User: What surface does this 84-residue minibinder cover on its target, a ribbon-helix-helix CopG domain-containing protein from Corynebacterium?

Target: MAMNLRLTPEIDEKLEALAAMDGASKQQVISQLISERFERVDAREFAERELNAFFDARQDLMERLRDI

Starting binder: MKIKLEDLSKEGVKELAKEMYEYFENIVKNAPDSKKGRRKIYKMLLLFEVLLEKAGIDFPISDKLSDIKKGKDYFNSIKDIIKQ

The predicted pose of the binder on its target:
């Protein structure tokens, strides 16, 4: 399903600049940005779980640091 | 009962970041100039972004780490942030 996207002049100008820098169409730039943002959201959720696991394994360290 | 990150003060979280920095330092320094090396650095930087955020330190990572040197520069800047 196609959609129409209305951008402010400011945002459209920035999009045009990005498209020129990448040698790509506006649509290609938008698609890439959305994909990158979504991957980052997923990656951050995974990173939070990895952090908790990392320090769950190092509870002696956590205990020492709780009091400072 | 396990101590969680949210149980620590901001100073405690900052000290955790110092310990984690030392753990990853050689891995980042020796990361190959390749797609796998860049992704490894990117994932490590996200761990620091999340951890430092809990200490109230804004350390946003670029979504485009296409350059291994830029990734290593980001990691090196963590040292200055956590050792203030």
């Amino acid at each position: 399903m196609a959609m129409n996207l209305r951008l402010t002049p400011e945002i459209d100008e920035k999009l045009e600049a990005l498209a020129a820098m990448d040698g790509a169409s506006k649509q290609q730039v938008i698609s890439q940005l959305i994909s990158e943002r979504f991957e980052r959201v997923d990656a951050r959720e995974f990173a939070e779980r990895e952090l908790n696991a990392f320090f769950d394994a190092r509870q002696d360290l956590m205990e020492r640091l709780r009091d400072i | 009962m396990k101590i969680k990150l949210e149980d620590l003060s901001k100073e405690g979280v900052k000290e955790l970041a110092k310990e984690m920095y030392e753990y990853f330092e050689n891995i980042v320094k020796n990361a190959p100039d390749s797609k796998k090396g860049r992704r490894k650095i990117y994932k490590m930087l996200l761990l620091f972004e999340v951890l430092l955020e809990k200490a109230g330190i804004d350390f946003p990572i670029s979504d485009k780490l296409s350059d291994i040197k830029k990734g290593k520069d980001y990691f090196n800047s963590i040292k200055d942030i956590i050792k203030q």

Advisor: It covers a mostly helical stretch, with charged target residues such as E36, R40 and R44 at one end, followed by a hydrophobic strip of L51, F54, F55, L61, M62 and L65. All structures and binding outcomes here are computed, not measured.

User: Binder L46, in the second helix, rests against target A43. Does L46V affect binding?

Advisor: It seems to: predicted binding improves, making this the best design so far. Valine touches target A43 and R44, while binder Y42 and K43 gain contacts with target A43 and F46, respectively. A shorter side chain may let the helices settle closer.

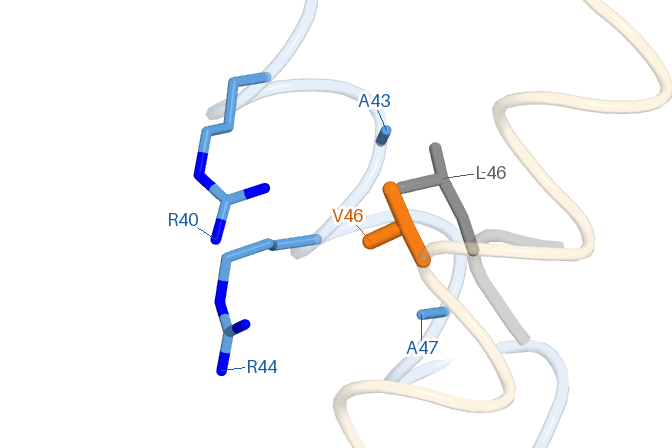
L46V beside target R40, A43, R44 and A47, with the old side chain gray, the new one orange and target residues blue. Each close-up shows one of several predicted models, with close polar atoms joined by dashes; a bond that most other predictions lack is treated as absent in the text.

User: Binder I3, in the opening loop, contacts target M62, E63 and R66, and its backbone hydrogen-bonds to Q59. Binder M44 grazes target F46. Assess whether I3T+M44Y damages binding.

Advisor: It doesn't; modelled binding improves, and both mutations carry forward. T3 keeps the backbone bond, loses target E63 and hydrogen-bonds to R66, while Y44 lies against target F46. Either the hydrogen bond or the aromatic contact could be responsible.

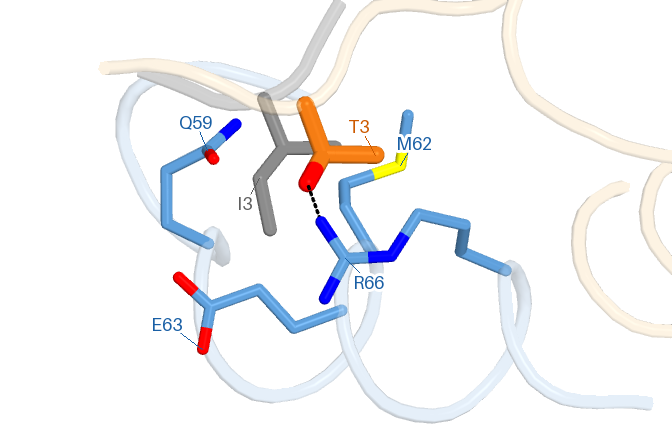
I3T with target Q59, M62, E63 and R66.

User: Binder T3 holds those bonds, while nearby D7 and S9 brush target R66 and I68. How does T3E+D7Y+S9F alter the interaction?

Advisor: The predicted interaction is greatly diminished, so the candidate is dropped. No reliable bound arrangement emerges, leaving no contacts to explain the loss.

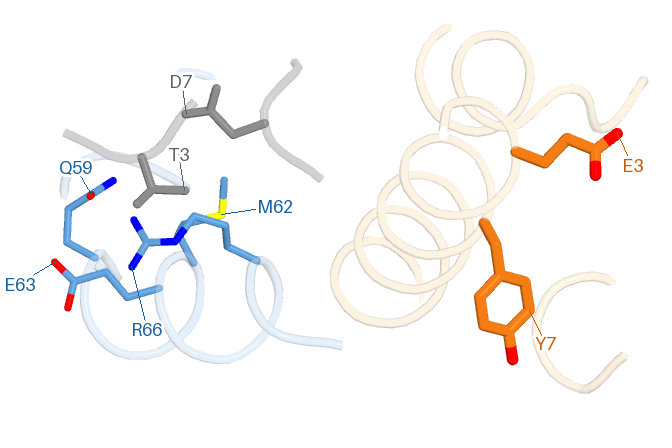
T3E and D7Y laid onto the earlier design's pose, with target Q59, M62, E63 and R66.

User: Binder G12, in the first helix, lightly touches target L65 and I68. Binder R39 and E49 form salt bridges with target E39 and R40. How does G12Y+R39K+E49D compare with the best design so far?

Advisor: It is predicted to bind far more weakly and is discarded. Its placement is uncertain. Tyrosine might crowd the space glycine leaves, or the shorter charged side chains might miss their partners.

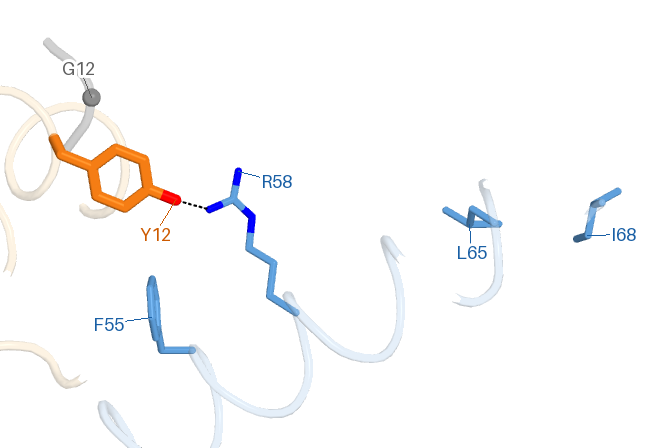
G12Y with target F55, R58, L65 and I68.

User: Binder V50 skims target R44, A47 and L51, while binder T3 and R39 still bond to target Q59, R66 and E39. Should T3Y+R39H+V50E be avoided?

Advisor: Yes, predicted binding drops. Y3 preserves the hydrogen bonds, H39 touches target E39 without a salt bridge, and E50 pairs with target R44. Losing the old bridge, or placing charge near the hydrophobic strip, may outweigh the new pairing.

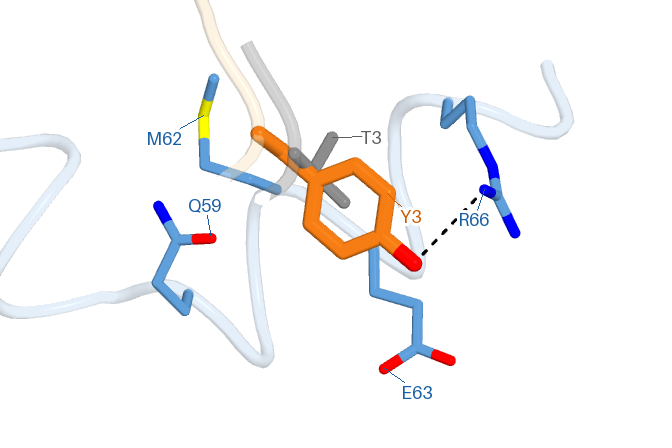
T3Y with target Q59, M62, E63 and R66.

User: Binder E19 leans on target L61, and binder V46 on target A43 and R44. Tell me whether E19Y+V46D affects binding.

Advisor: It seems to: computed binding weakens sharply, and neither mutation is kept. Yet Y19 contacts target F54, R58 and L61 and hydrogen-bonds to R58, while D46 forms a salt bridge with target R40. Stripping water from aspartate in a snug site may cost more than these contacts repay, though the mutations aren't separated.

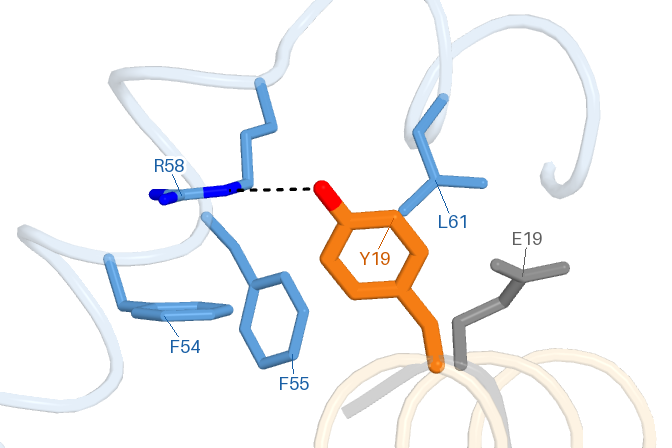
E19Y with target F54, F55, R58 and L61, the old binder laid onto the new pose.

User: Binder T3 touches target M62 besides bonding to Q59 and R66. Assess whether T3E alone damages binding.

Advisor: It does; predicted binding suffers, so threonine stays. Glutamate finds no lasting contact. Repulsion from target E63 is a possible reason, despite the positive R66 nearby.

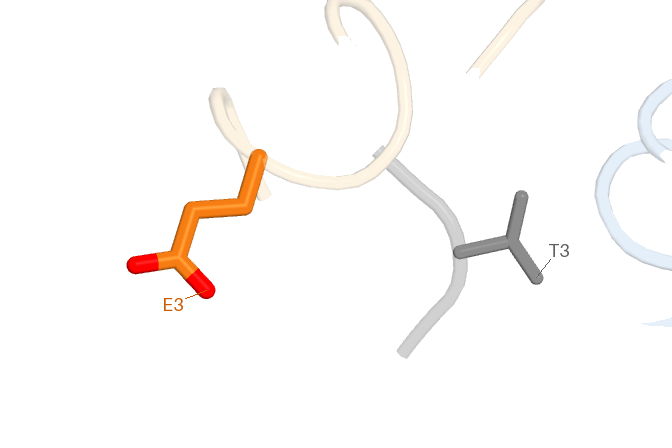
T3E, with the old binder laid onto the new pose.

User: Binder F48 has no consistent target partner, whereas T3 meets target Q59, M62 and R66, and binder V46 meets target A43 and R44. How does T3I+V46L+F48Y alter the interaction?

Advisor: The modelled interaction is greatly diminished, and the candidate is set aside. It cannot be placed reliably on the target, so contacts don't reveal which mutation matters.

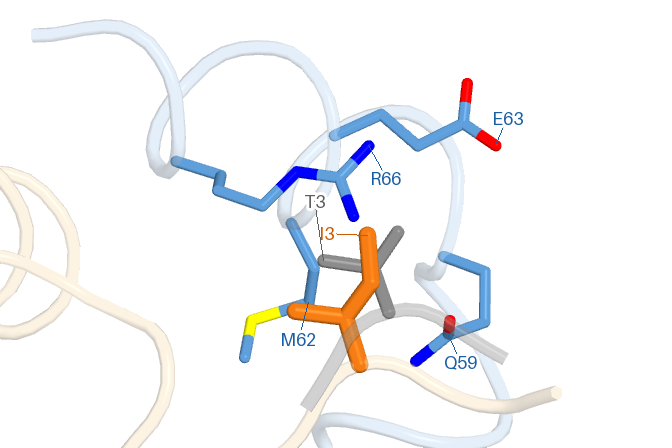
T3I with target Q59, M62, E63 and R66.

User: Describe how V46L alone, replacing the valine against target A43 and R44, compares with the best design so far.

Advisor: It is expected to bind much more weakly, so valine stays. Leucine touches only target A43. Binder K43 loses target D42 and A43, and binder Y44 loses target F46, although binder E53 gains a salt bridge to target R44. Leucine probably wedges this part of the helix away, which could also account for the previous candidate.

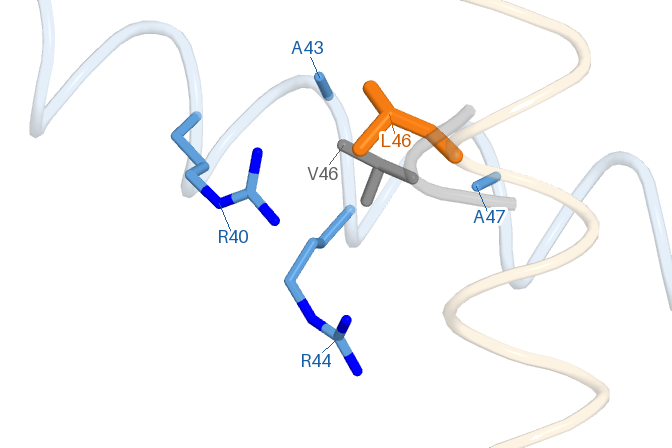
V46L with target R40, A43, R44 and A47.

User: Binder T3 hydrogen-bonds to target Q59 and R66. Should T3I alone be avoided?

Advisor: Not necessarily; it's about neutral in the predictions, and T3 remains. Isoleucine loses the hydrogen bond to target R66 but keeps the backbone bond to Q59 and touches M62, E63 and R66. This suggests that M44Y supplies most of the earlier gain from I3T+M44Y.

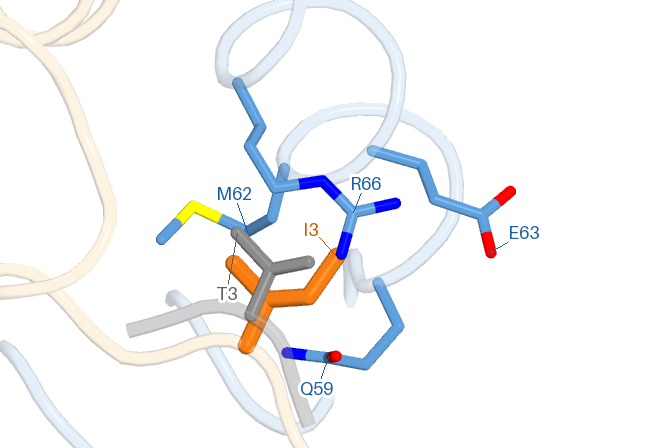
T3I beside target Q59, M62, E63 and R66.

User: Binder L8, in the opening loop, nestles among target M62, L65 and R66. Does L8A affect binding?

Advisor: It seems to: predicted binding weakens greatly, so leucine stays. Alanine only grazes target M62. Elsewhere, binder T3 loses its bond to target R66, and binder E15 and Y23 lose target I68 and R58, though binder E19 gains a salt bridge to that arginine. Leucine's hydrophobic bulk likely anchors the loop.

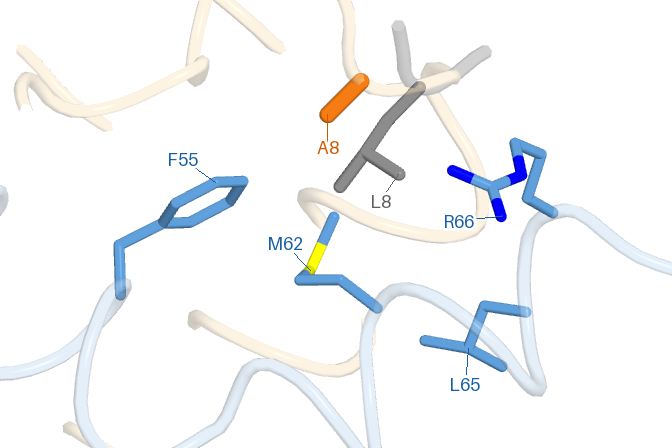
L8A with target F55, M62, L65 and R66.

User: Binder M20, in the first helix, lies against target L51 and F54. Assess whether M20V damages binding.

Advisor: It doesn't; computed binding improves, and V20 carries forward. Valine keeps only target F54. Binder Y42 gains target R40, while binder L16 and L47 lose target F54 and E50. The contacts don't readily explain the improvement.

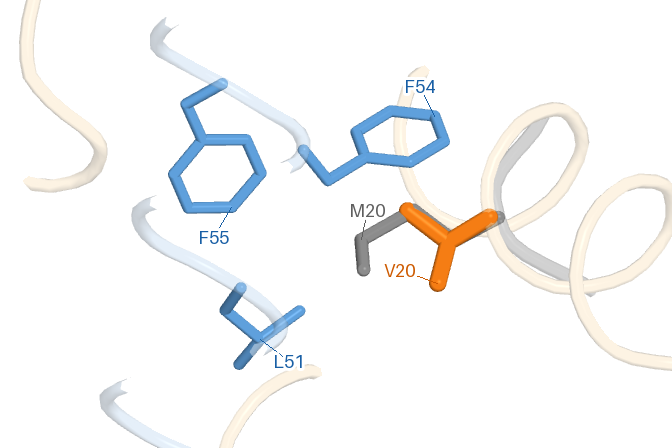
M20V with target L51, F54 and F55.

User: Binder K2 pairs with target D56 and touches Q59, binder V20 meets target F54, and binder loop residue D63 pairs with target R40. How does K2A+V20F+D63L alter the interaction?

Advisor: The predicted interaction is greatly diminished, and none is kept. F20 reaches target L51 and F54, but A2 merely brushes target Q59 and L63 has no stable partner. Binder I61 also loses its backbone bond to target R40. Lost salt bridges or crowding by phenylalanine could be responsible.

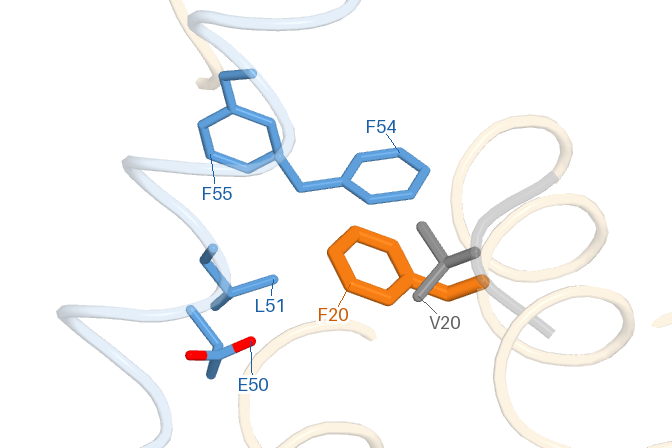
V20F with target E50, L51, F54 and F55.

User: Binder K43, in the second helix, forms a salt bridge with target D42 and contacts A43 and F46. How does K43R compare with the best design so far?

Advisor: It is predicted to bind about equally well and isn't adopted. Arginine preserves those contacts, as its similar charge and long side chain would suggest, but approaches the likewise positive target R49.

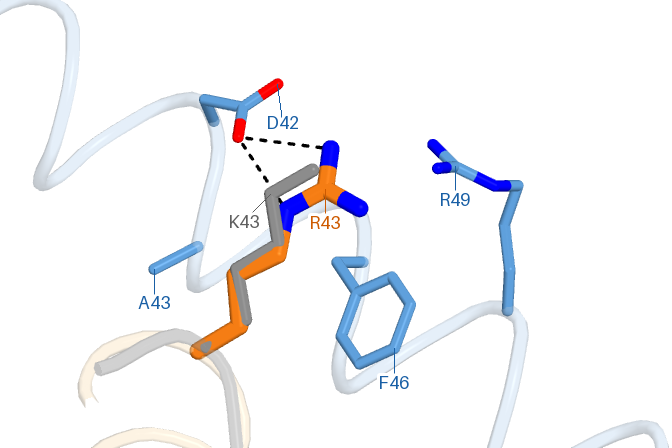
K43R with target D42, A43, F46 and R49.

User: Binder K43 pairs with target D42, while binder I61 and D63 hold target R40 through a backbone hydrogen bond and a salt bridge. Should K43R+I61V+D63S be avoided?

Advisor: No, it boosts predicted binding and becomes the best design so far. R43 makes the same contacts as before, V61 only skims target R40, and S63 rests against target E36. Since K43R alone is neutral, the gain probably involves the loop mutations, though giving up bonds to R40 doesn't explain it.

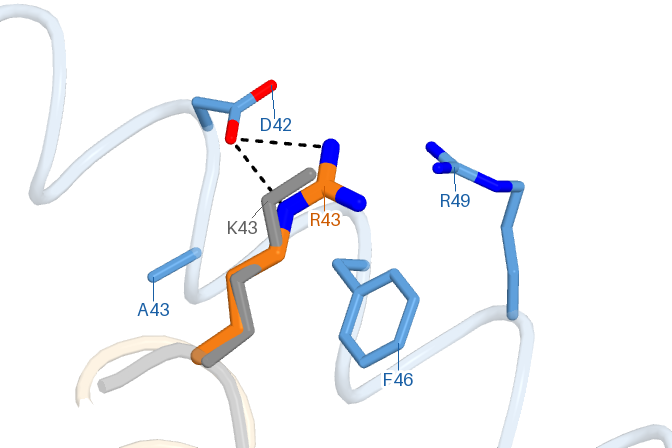
K43R beside target D42, A43, F46 and R49.

User: Binder L5 contacts target F55, binder Y44 meets target F46, and binder V46 meets target A43 and R44. Tell me whether L5I+Y44V+V46W affects binding.

Advisor: It seems to: modelled binding weakens sharply, and the candidate is dropped. I5 keeps target F55, but V44 loses contact and W46 touches only target A43. Excess bulk at binder position 46 would fit the leucine result, though the lost aromatic contact may matter too.

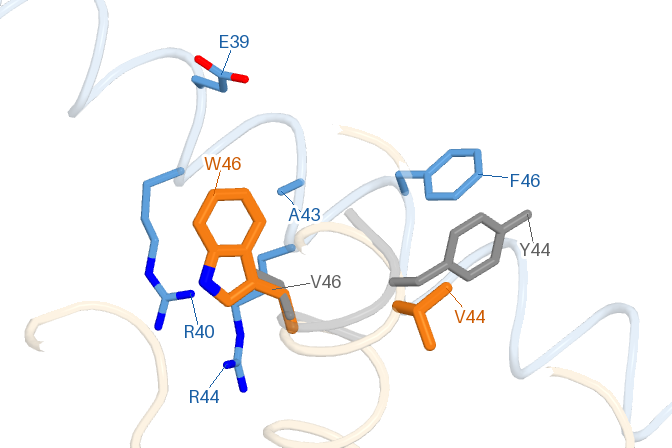
V46W and Y44V with target E39, R40, A43, R44 and F46.

User: Which design is best overall?

Advisor: The one carrying I3T+M20V+K43R+M44Y+L46V+I61V+D63S. It is predicted to bind far better than the start, with a confidently modelled interface.

Final binder: MKTKLEDLSKEGVKELAKEVYEYFENIVKNAPDSKKGRRKIYRYLVLFEVLLEKAGIDFPVSSKLSDIKKGKDYFNSIKDIIKQ

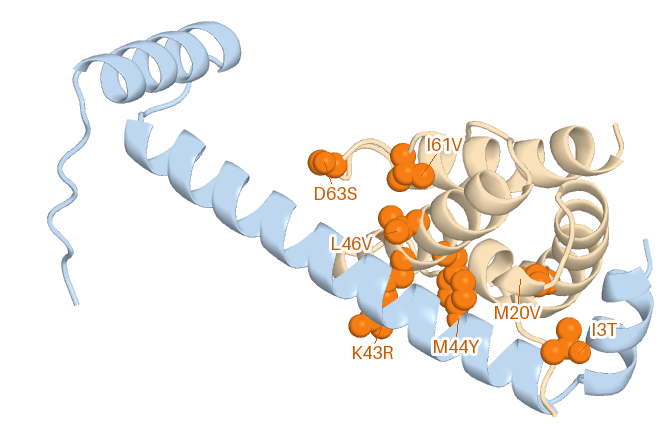
The final complex, with the target pale blue, the binder pale orange and side chains that differ from the start as orange spheres.

User: What does this target want from a binder?

Advisor: The predictions favor hydrophobic cover along the target's strip from L51 to L65. Binder L8 is the clearest anchor, accompanied by L5, L16, Y23, L47 and L51, and valine is preferred to methionine at position 20. Binder position 3 accepts threonine or isoleucine, with its backbone bonded to target Q59.

On the binder's second helix, they favor a compact, nonpolar valine at 46 against target A43 and R44, and probably an aromatic ring at 44 against target F46. Complementary charges border these contacts: binder K2 meets target D56, binder R39 and lysine or arginine at 43 meet target E39 and D42, and binder E49 meets target R40. The salt bridge from binder position 63 appears dispensable.

The predictions argue against alanine at binder position 8, glutamate at 3 and leucine at 46. Aspartate and tryptophan at 46 also look unfavorable, though each appears only alongside other mutations. Close fit seems a better guide here than added salt bridges or hydrogen bonds.